Interviewer: The target is a bacterial stress-response A/B barrel domain-containing protein, with this sequence: MSIRHIVMWKLGTDSAEEKLAQAEEMRVALEGLNGVVPSLRSLTVRPNALFVGANFDVVLDSTFDDAEGLAAYASHPAHEEAAQVIKKYAVERTAVDYEL

The starting design is an 84-residue minibinder: SNQKRAAKELFLKYYNSETQGKALKNILKKIGVSFDKFKNSILSGDIEEYKSGKFKSKLLSVYKGASSDEKEIIIDFILVFNDV

The two are predicted to dock like this:
């Protein structure tokens, strides 16, 4: 059963300019996992466009063939490197993993 | 905070089952992690060590040969500690 893994982060800065710059750094690091993590079918990262301050700031949208594939992604060395960028900026996280 | 609670609830779910509690102990033994240290760390909310890729990779390394119960536990703990 395919899994869609959606993650949203709130960034620690109140500056809209910094939010966009940080989101772009996160996007480059995370989208760089495409073609590197074997179980990752697709991954996109986009900044929040509306209601800045009220909405979360960045969204990750990814797909996997199953929960084992998601676990392999979460454990992959390349993911750990990319996660350091998120850890640098993010102050809140929420996620949904749902079946396709 | 949310993650600390989720990890605690997940630990208690498995620990409170005789069969799954044994499976959890076996997994931790296979990867060289003290059950008592893991238990105390999870229950006190001291989870940073288990969020590392090193810990997650160790869990995944024993997945292929694991029983059905062990596979469920391995996946759940890898995912509860995922930040990305």

Where do they meet?

Designer: The binder's fifth and sixth helices and the loop between them lie against a helical stretch of the target, from A67 to E80. Its tail, residues 82 to 84, reaches the target's A83 and I86 and the strand residues H5, W9 and R93. All structures and binding outcomes here are computed, not measured.

Interviewer: The first candidate changes the binder's tail with D83W and V84S. What happens?

Designer: Predicted affinity is far lower, and no reliable bound arrangement emerges. Originally, D83's backbone hydrogen-bonds to the target's W9 and R93, while V84 nestles against its W9, H79, A83 and I86. Serine may be too small and polar for that pocket, though either swap could be responsible.

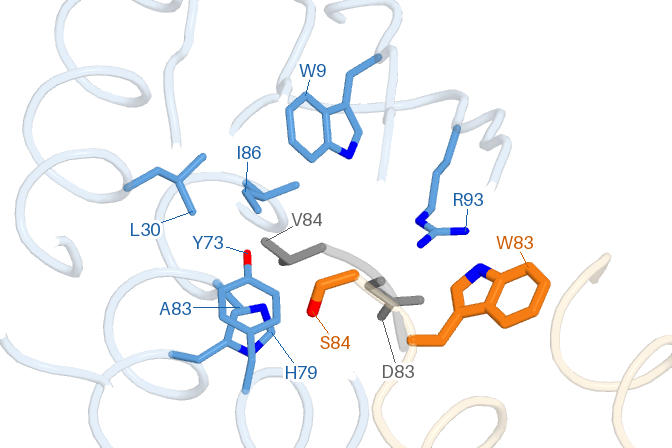
D83W and V84S near the target's W9, H79, I86 and R93, with old side chains gray, new ones orange and target residues blue. In every panel, a dashed line is a polar contact in that particular model; only those that persist from model to model count as bonds in the text.

Interviewer: What about K56L with N82Y?

Designer: The predicted effect is strongly negative, again without a trustworthy placement. K56, in the fifth helix, normally rests on the target's S75, and N82 hydrogen-bonds to its H79 and R93. Leucine removes a charge and tyrosine adds bulk, but their effects can't be separated.

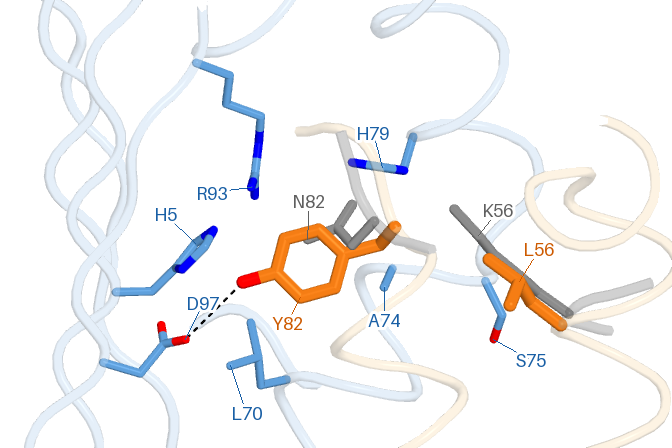
K56L and N82Y near the target's S75, H79 and R93.

Interviewer: And K56V with D83F?

Designer: Predicted affinity is much lower. Both swaps replace charged side chains with hydrophobic ones, at positions that met the target's S75, W9 and R93. The binder finds no convincing position, so there are no new contacts to interpret.

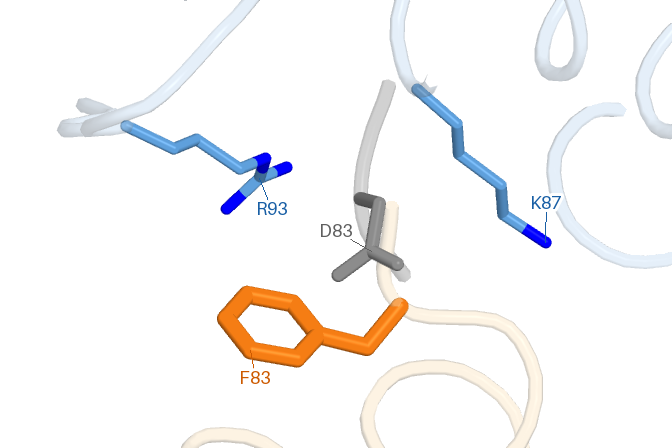
D83F beside the target's K87 and R93.

Interviewer: How do Y63W, in the connecting loop, and I75G, in the sixth helix, fare?

Designer: The predicted effect is negative. Tryptophan keeps tyrosine's contact with the target's E68 and adds A67, but glycine gives up isoleucine's packing on those residues. The binder's L79 also leaves the target's A71. Glycine lacks a side chain and tends to destabilize helices, which may outweigh anything tryptophan offers.

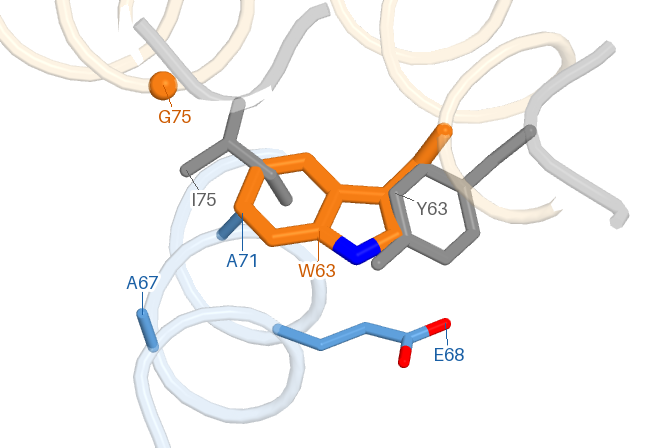
Y63W and I75G beside the target's A67, E68 and A71.

Interviewer: Suppose the swaps are K54R and V84N.

Designer: Predicted affinity comes out far lower. K54 only grazes the target's E80, and arginine makes no lasting contact. Asparagine at 84 gains a hydrogen bond to the target's H79 but loses valine's packing on W9 and I86. Together with the serine result, that suggests the pocket prefers a nonpolar occupant.

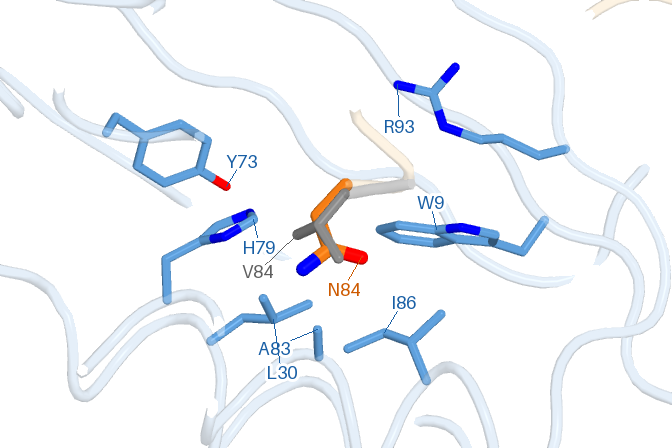
V84N among the target's W9, H79, A83 and I86.

Interviewer: What do K37E and N82H do?

Designer: They have a large negative predicted effect. Position 37, in the third helix, has no steady target contact either way. Histidine at 82 lies against the target's A74 and H79 but lacks asparagine's hydrogen bonds. The binder's S57, D83 and V84 lose hydrogen bonds too, so the ring may unsettle the fit.

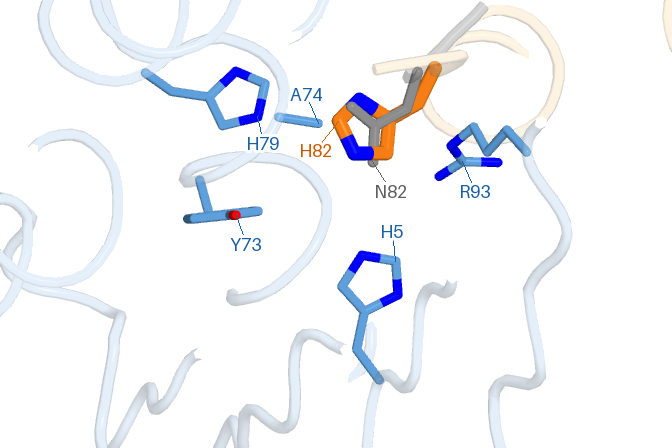
N82H near the target's A74, H79 and R93.

Interviewer: Take G53K, in the fifth helix, with I75M.

Designer: Predicted affinity is substantially lower. Lysine keeps glycine's backbone hydrogen bond to the target's E80 and adds packing on P77 and E80, while methionine trades the target's E68 for A71. The binder's K51 ends up near the target's K87, a possible repulsion, but the contacts don't clearly explain so large a drop.

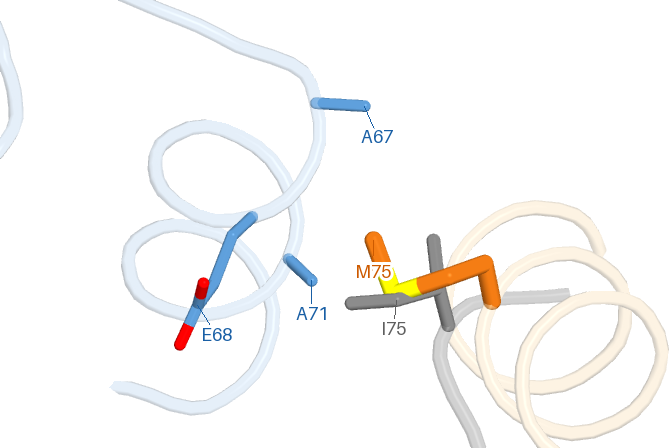
I75M beside the target's A67, E68 and A71.

Interviewer: Where does K56R with L79D lead?

Designer: To lower predicted affinity. Arginine stays on the target's S75 and adds hydrogen bonds there and to A74's backbone. In the sixth helix, however, aspartate abandons leucine's packing on the target's L70 and A71. A charge is a poor match for that hydrophobic surface, making L79D the likelier cause.

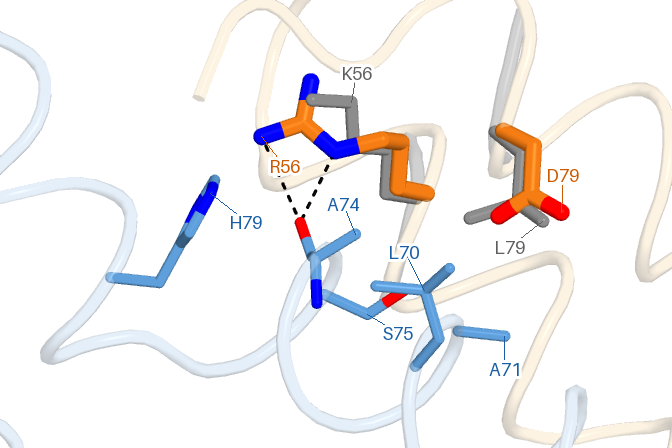
K56R and L79D near the target's L70, A71, A74 and S75.

Interviewer: How about G53N and D83Y?

Designer: Here the predicted effect is negative. Position 53 loses its backbone hydrogen bond to the target's E80. Tyrosine leans on the target's R93, but aspartate's backbone bonds to W9 and R93 disappear. The binder's Y63 and V84 gain contacts while S57, L60 and N82 lose some, suggesting an unhelpful shift in fit.

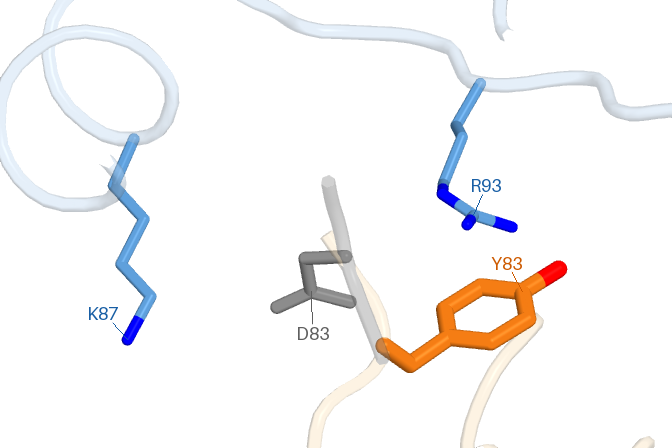
D83Y beside the target's K87 and R93.

Interviewer: What comes of L60G with I75M?

Designer: Lower predicted affinity. Methionine keeps isoleucine's contacts with the target's A67 and E68 and adds A71, and the binder's I78 gains packing too. But glycine removes the fifth helix's leucine from the target's A72. That lost cover, or a floppier helix, may be the cost.

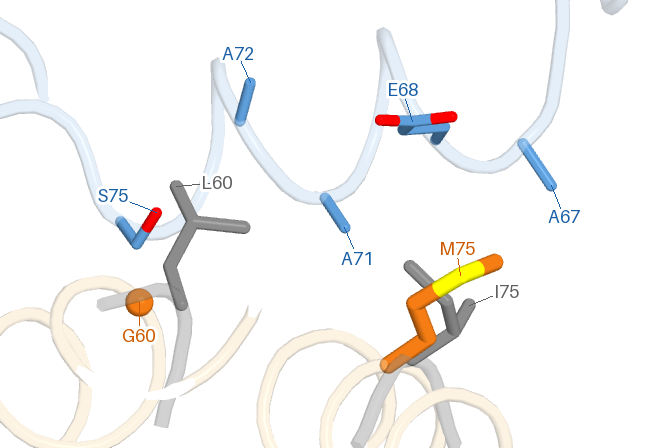
L60G and I75M near the target's A67, E68, A71 and A72.

Interviewer: And if the candidate carries Y63H and L79W?

Designer: The predicted effect is sharply negative, with no dependable complex. Y63 had rested on the target's E68, and L79 on its L70 and A71. Tryptophan may be too bulky for leucine's place, although histidine could contribute.

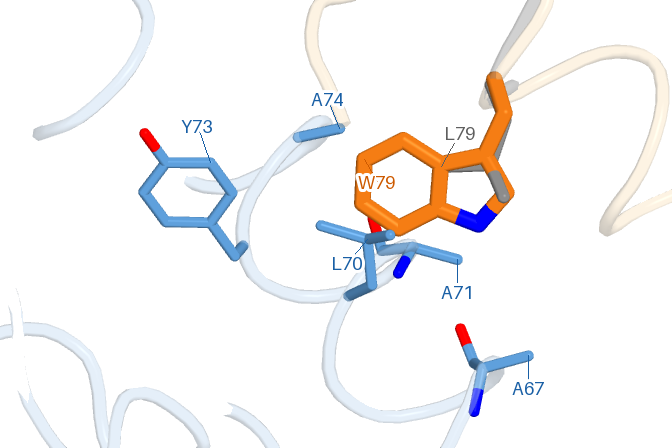
L79W laid onto the earlier design's pose, near the target's L70, A71 and A74.

Interviewer: What is the outlook for K56Y and I78Y?

Designer: Predicted affinity is far lower, and the binder's placement is uncertain. K56 had touched the target's S75, and I78, in the sixth helix, its A71. Aromatic rings might crowd the helices where they meet, but that is conjecture.

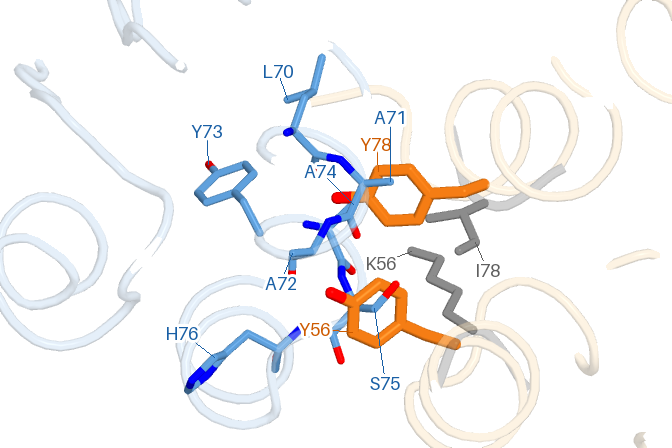
K56Y and I78Y laid onto the earlier design's pose, near the target's A71, A74 and S75.

Interviewer: Consider Y63Q with I75M.

Designer: The predicted effect is heavily negative, with no credible binding arrangement. Both original residues pack against the target's E68, so changing them together may loosen that end. Every candidate with I75M has fallen behind, though always with another swap. The starting design remains the running best.

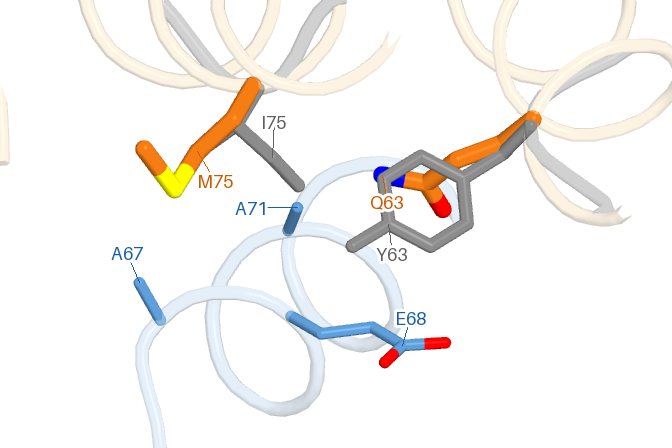
Y63Q and I75M laid onto the earlier design's pose, beside the target's A67, E68 and A71.

Interviewer: What happens with E18P and S57R?

Designer: Predicted affinity is higher, and this becomes the running best. Arginine, in the fifth helix, keeps serine's hydrogen bond to the backbone of the target's S75. It also packs on S75 and P77 and reaches the acidic E80 for a salt bridge. That probably explains the gain, since position 18, in the second helix, has no steady target contact, but both swaps carry forward.

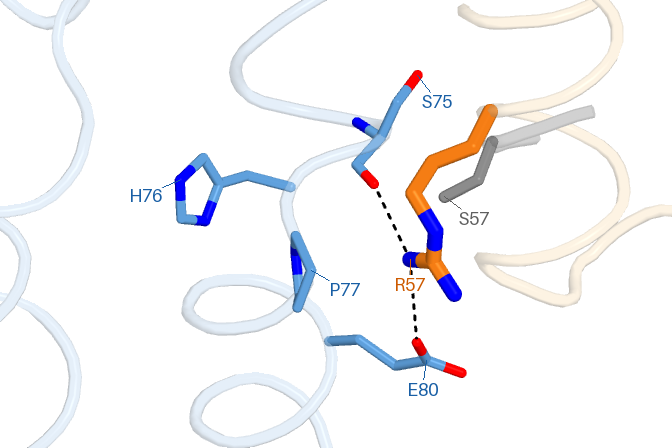
S57R beside the target's S75, P77 and E80.

Interviewer: On that background, what do L60W and N82R give?

Designer: A positive predicted effect, so both join the running best. Leucine touched only the target's A72, whereas tryptophan spreads over A71, A72 and S75, whose small side chains plausibly leave room for it. Arginine gives up asparagine's contacts and sits near the target's like-charged R93, but forms a salt bridge with D97, which neither tyrosine nor histidine could do.

The binder's D83 also pairs with the target's K87, while G53 loses its bond to the target's E80 and R57 leaves S75. Neither swap can take sole credit.

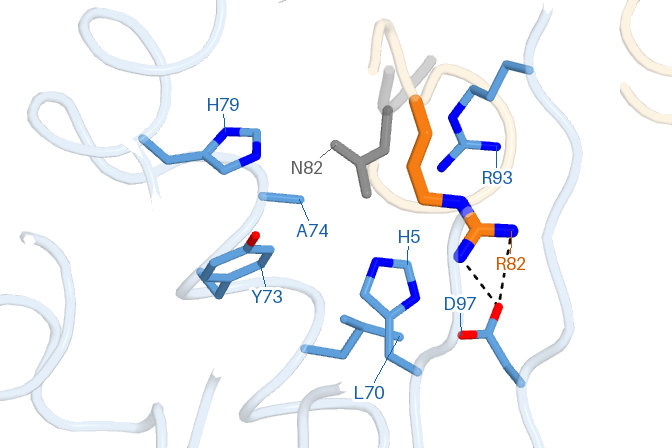
N82R near the target's H5, R93 and D97.

Interviewer: How does the running best respond to K56N and I78E?

Designer: With much lower predicted affinity and no reliable docking, so neither is kept. K56 had packed on the target's S75, and I78 on its A71 and S75. Glutamate there could bury a charge without a partner, and asparagine has less reach than lysine.

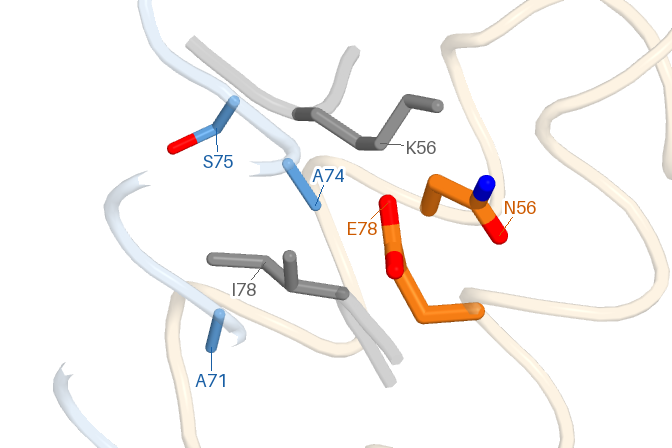
K56N and I78E near the target's A71, A74 and S75.

Interviewer: And Y63I with K71R?

Designer: The predicted effect is positive, and both are kept. Isoleucine still packs on the target's E68, though it loses the hydrogen bond tyrosine had acquired there. In the sixth helix, K71 had no steady contact, but arginine forms a salt bridge with that glutamate, perhaps more than replacing the lost bond. The binder's W60 now touches E68 too, and its R82 hydrogen-bonds to the target's H5.

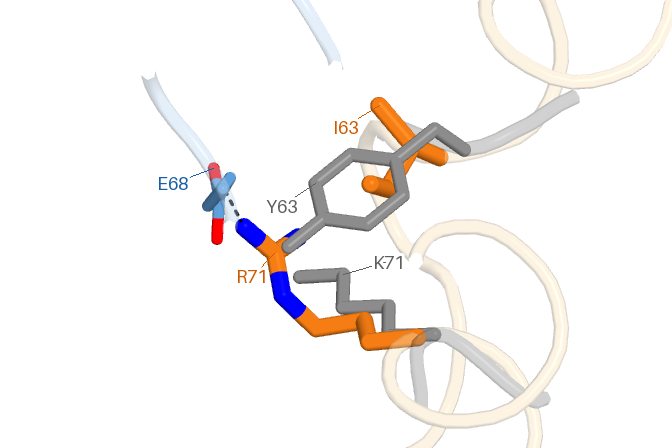
Y63I and K71R beside the target's E68.

Interviewer: Which design is best overall?

Designer: The one carrying E18P, S57R, L60W, Y63I, K71R and N82R. Its predicted affinity is far higher than the start's, and its interface is modelled with confidence.

Its sequence is: SNQKRAAKELFLKYYNSPTQGKALKNILKKIGVSFDKFKNSILSGDIEEYKSGKFKRKLWSVIKGASSDEREIIIDFILVFRDV

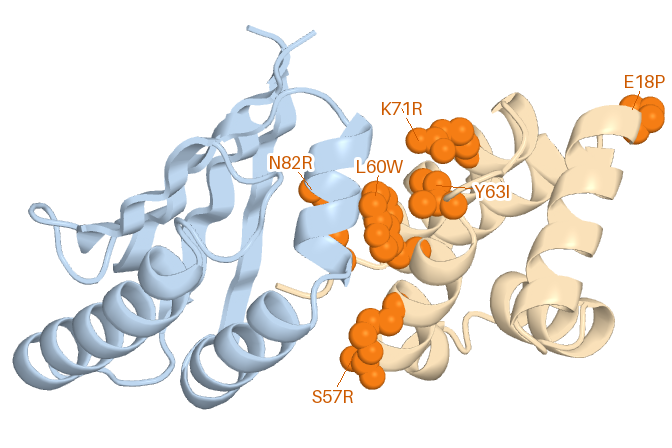
The final complex, with the target pale blue, the binder pale orange and side chains that differ from the start as orange spheres.

Interviewer: So what does this target want from a binder?

Designer: The predictions favor a hydrophobic core bordered by complementary charges. The binder's W60, I75, I78 and L79 cover the target's helix around A67, L70, A71, A72 and S75, with a broad aromatic at 60 and aliphatic side chains at the others. Its I63 and K56 rest on the target's E68 and S75, and nonpolar V84 meets the target's A83 and I86. Arginines at binder positions 57, 71 and 82 reach the target's E80, E68 and D97, while the binder's D83 pairs with the target's K87.

Because swaps came in pairs, the cautions are tentative. In the binder, the predictions argue against glycine at 60 or 75, methionine at 75, acids or large aromatics at 78 and 79, rings at 82 and 83, and polar residues at 84. They favor keeping the core packed and placing long, positively charged side chains within reach of the target's acidic residues.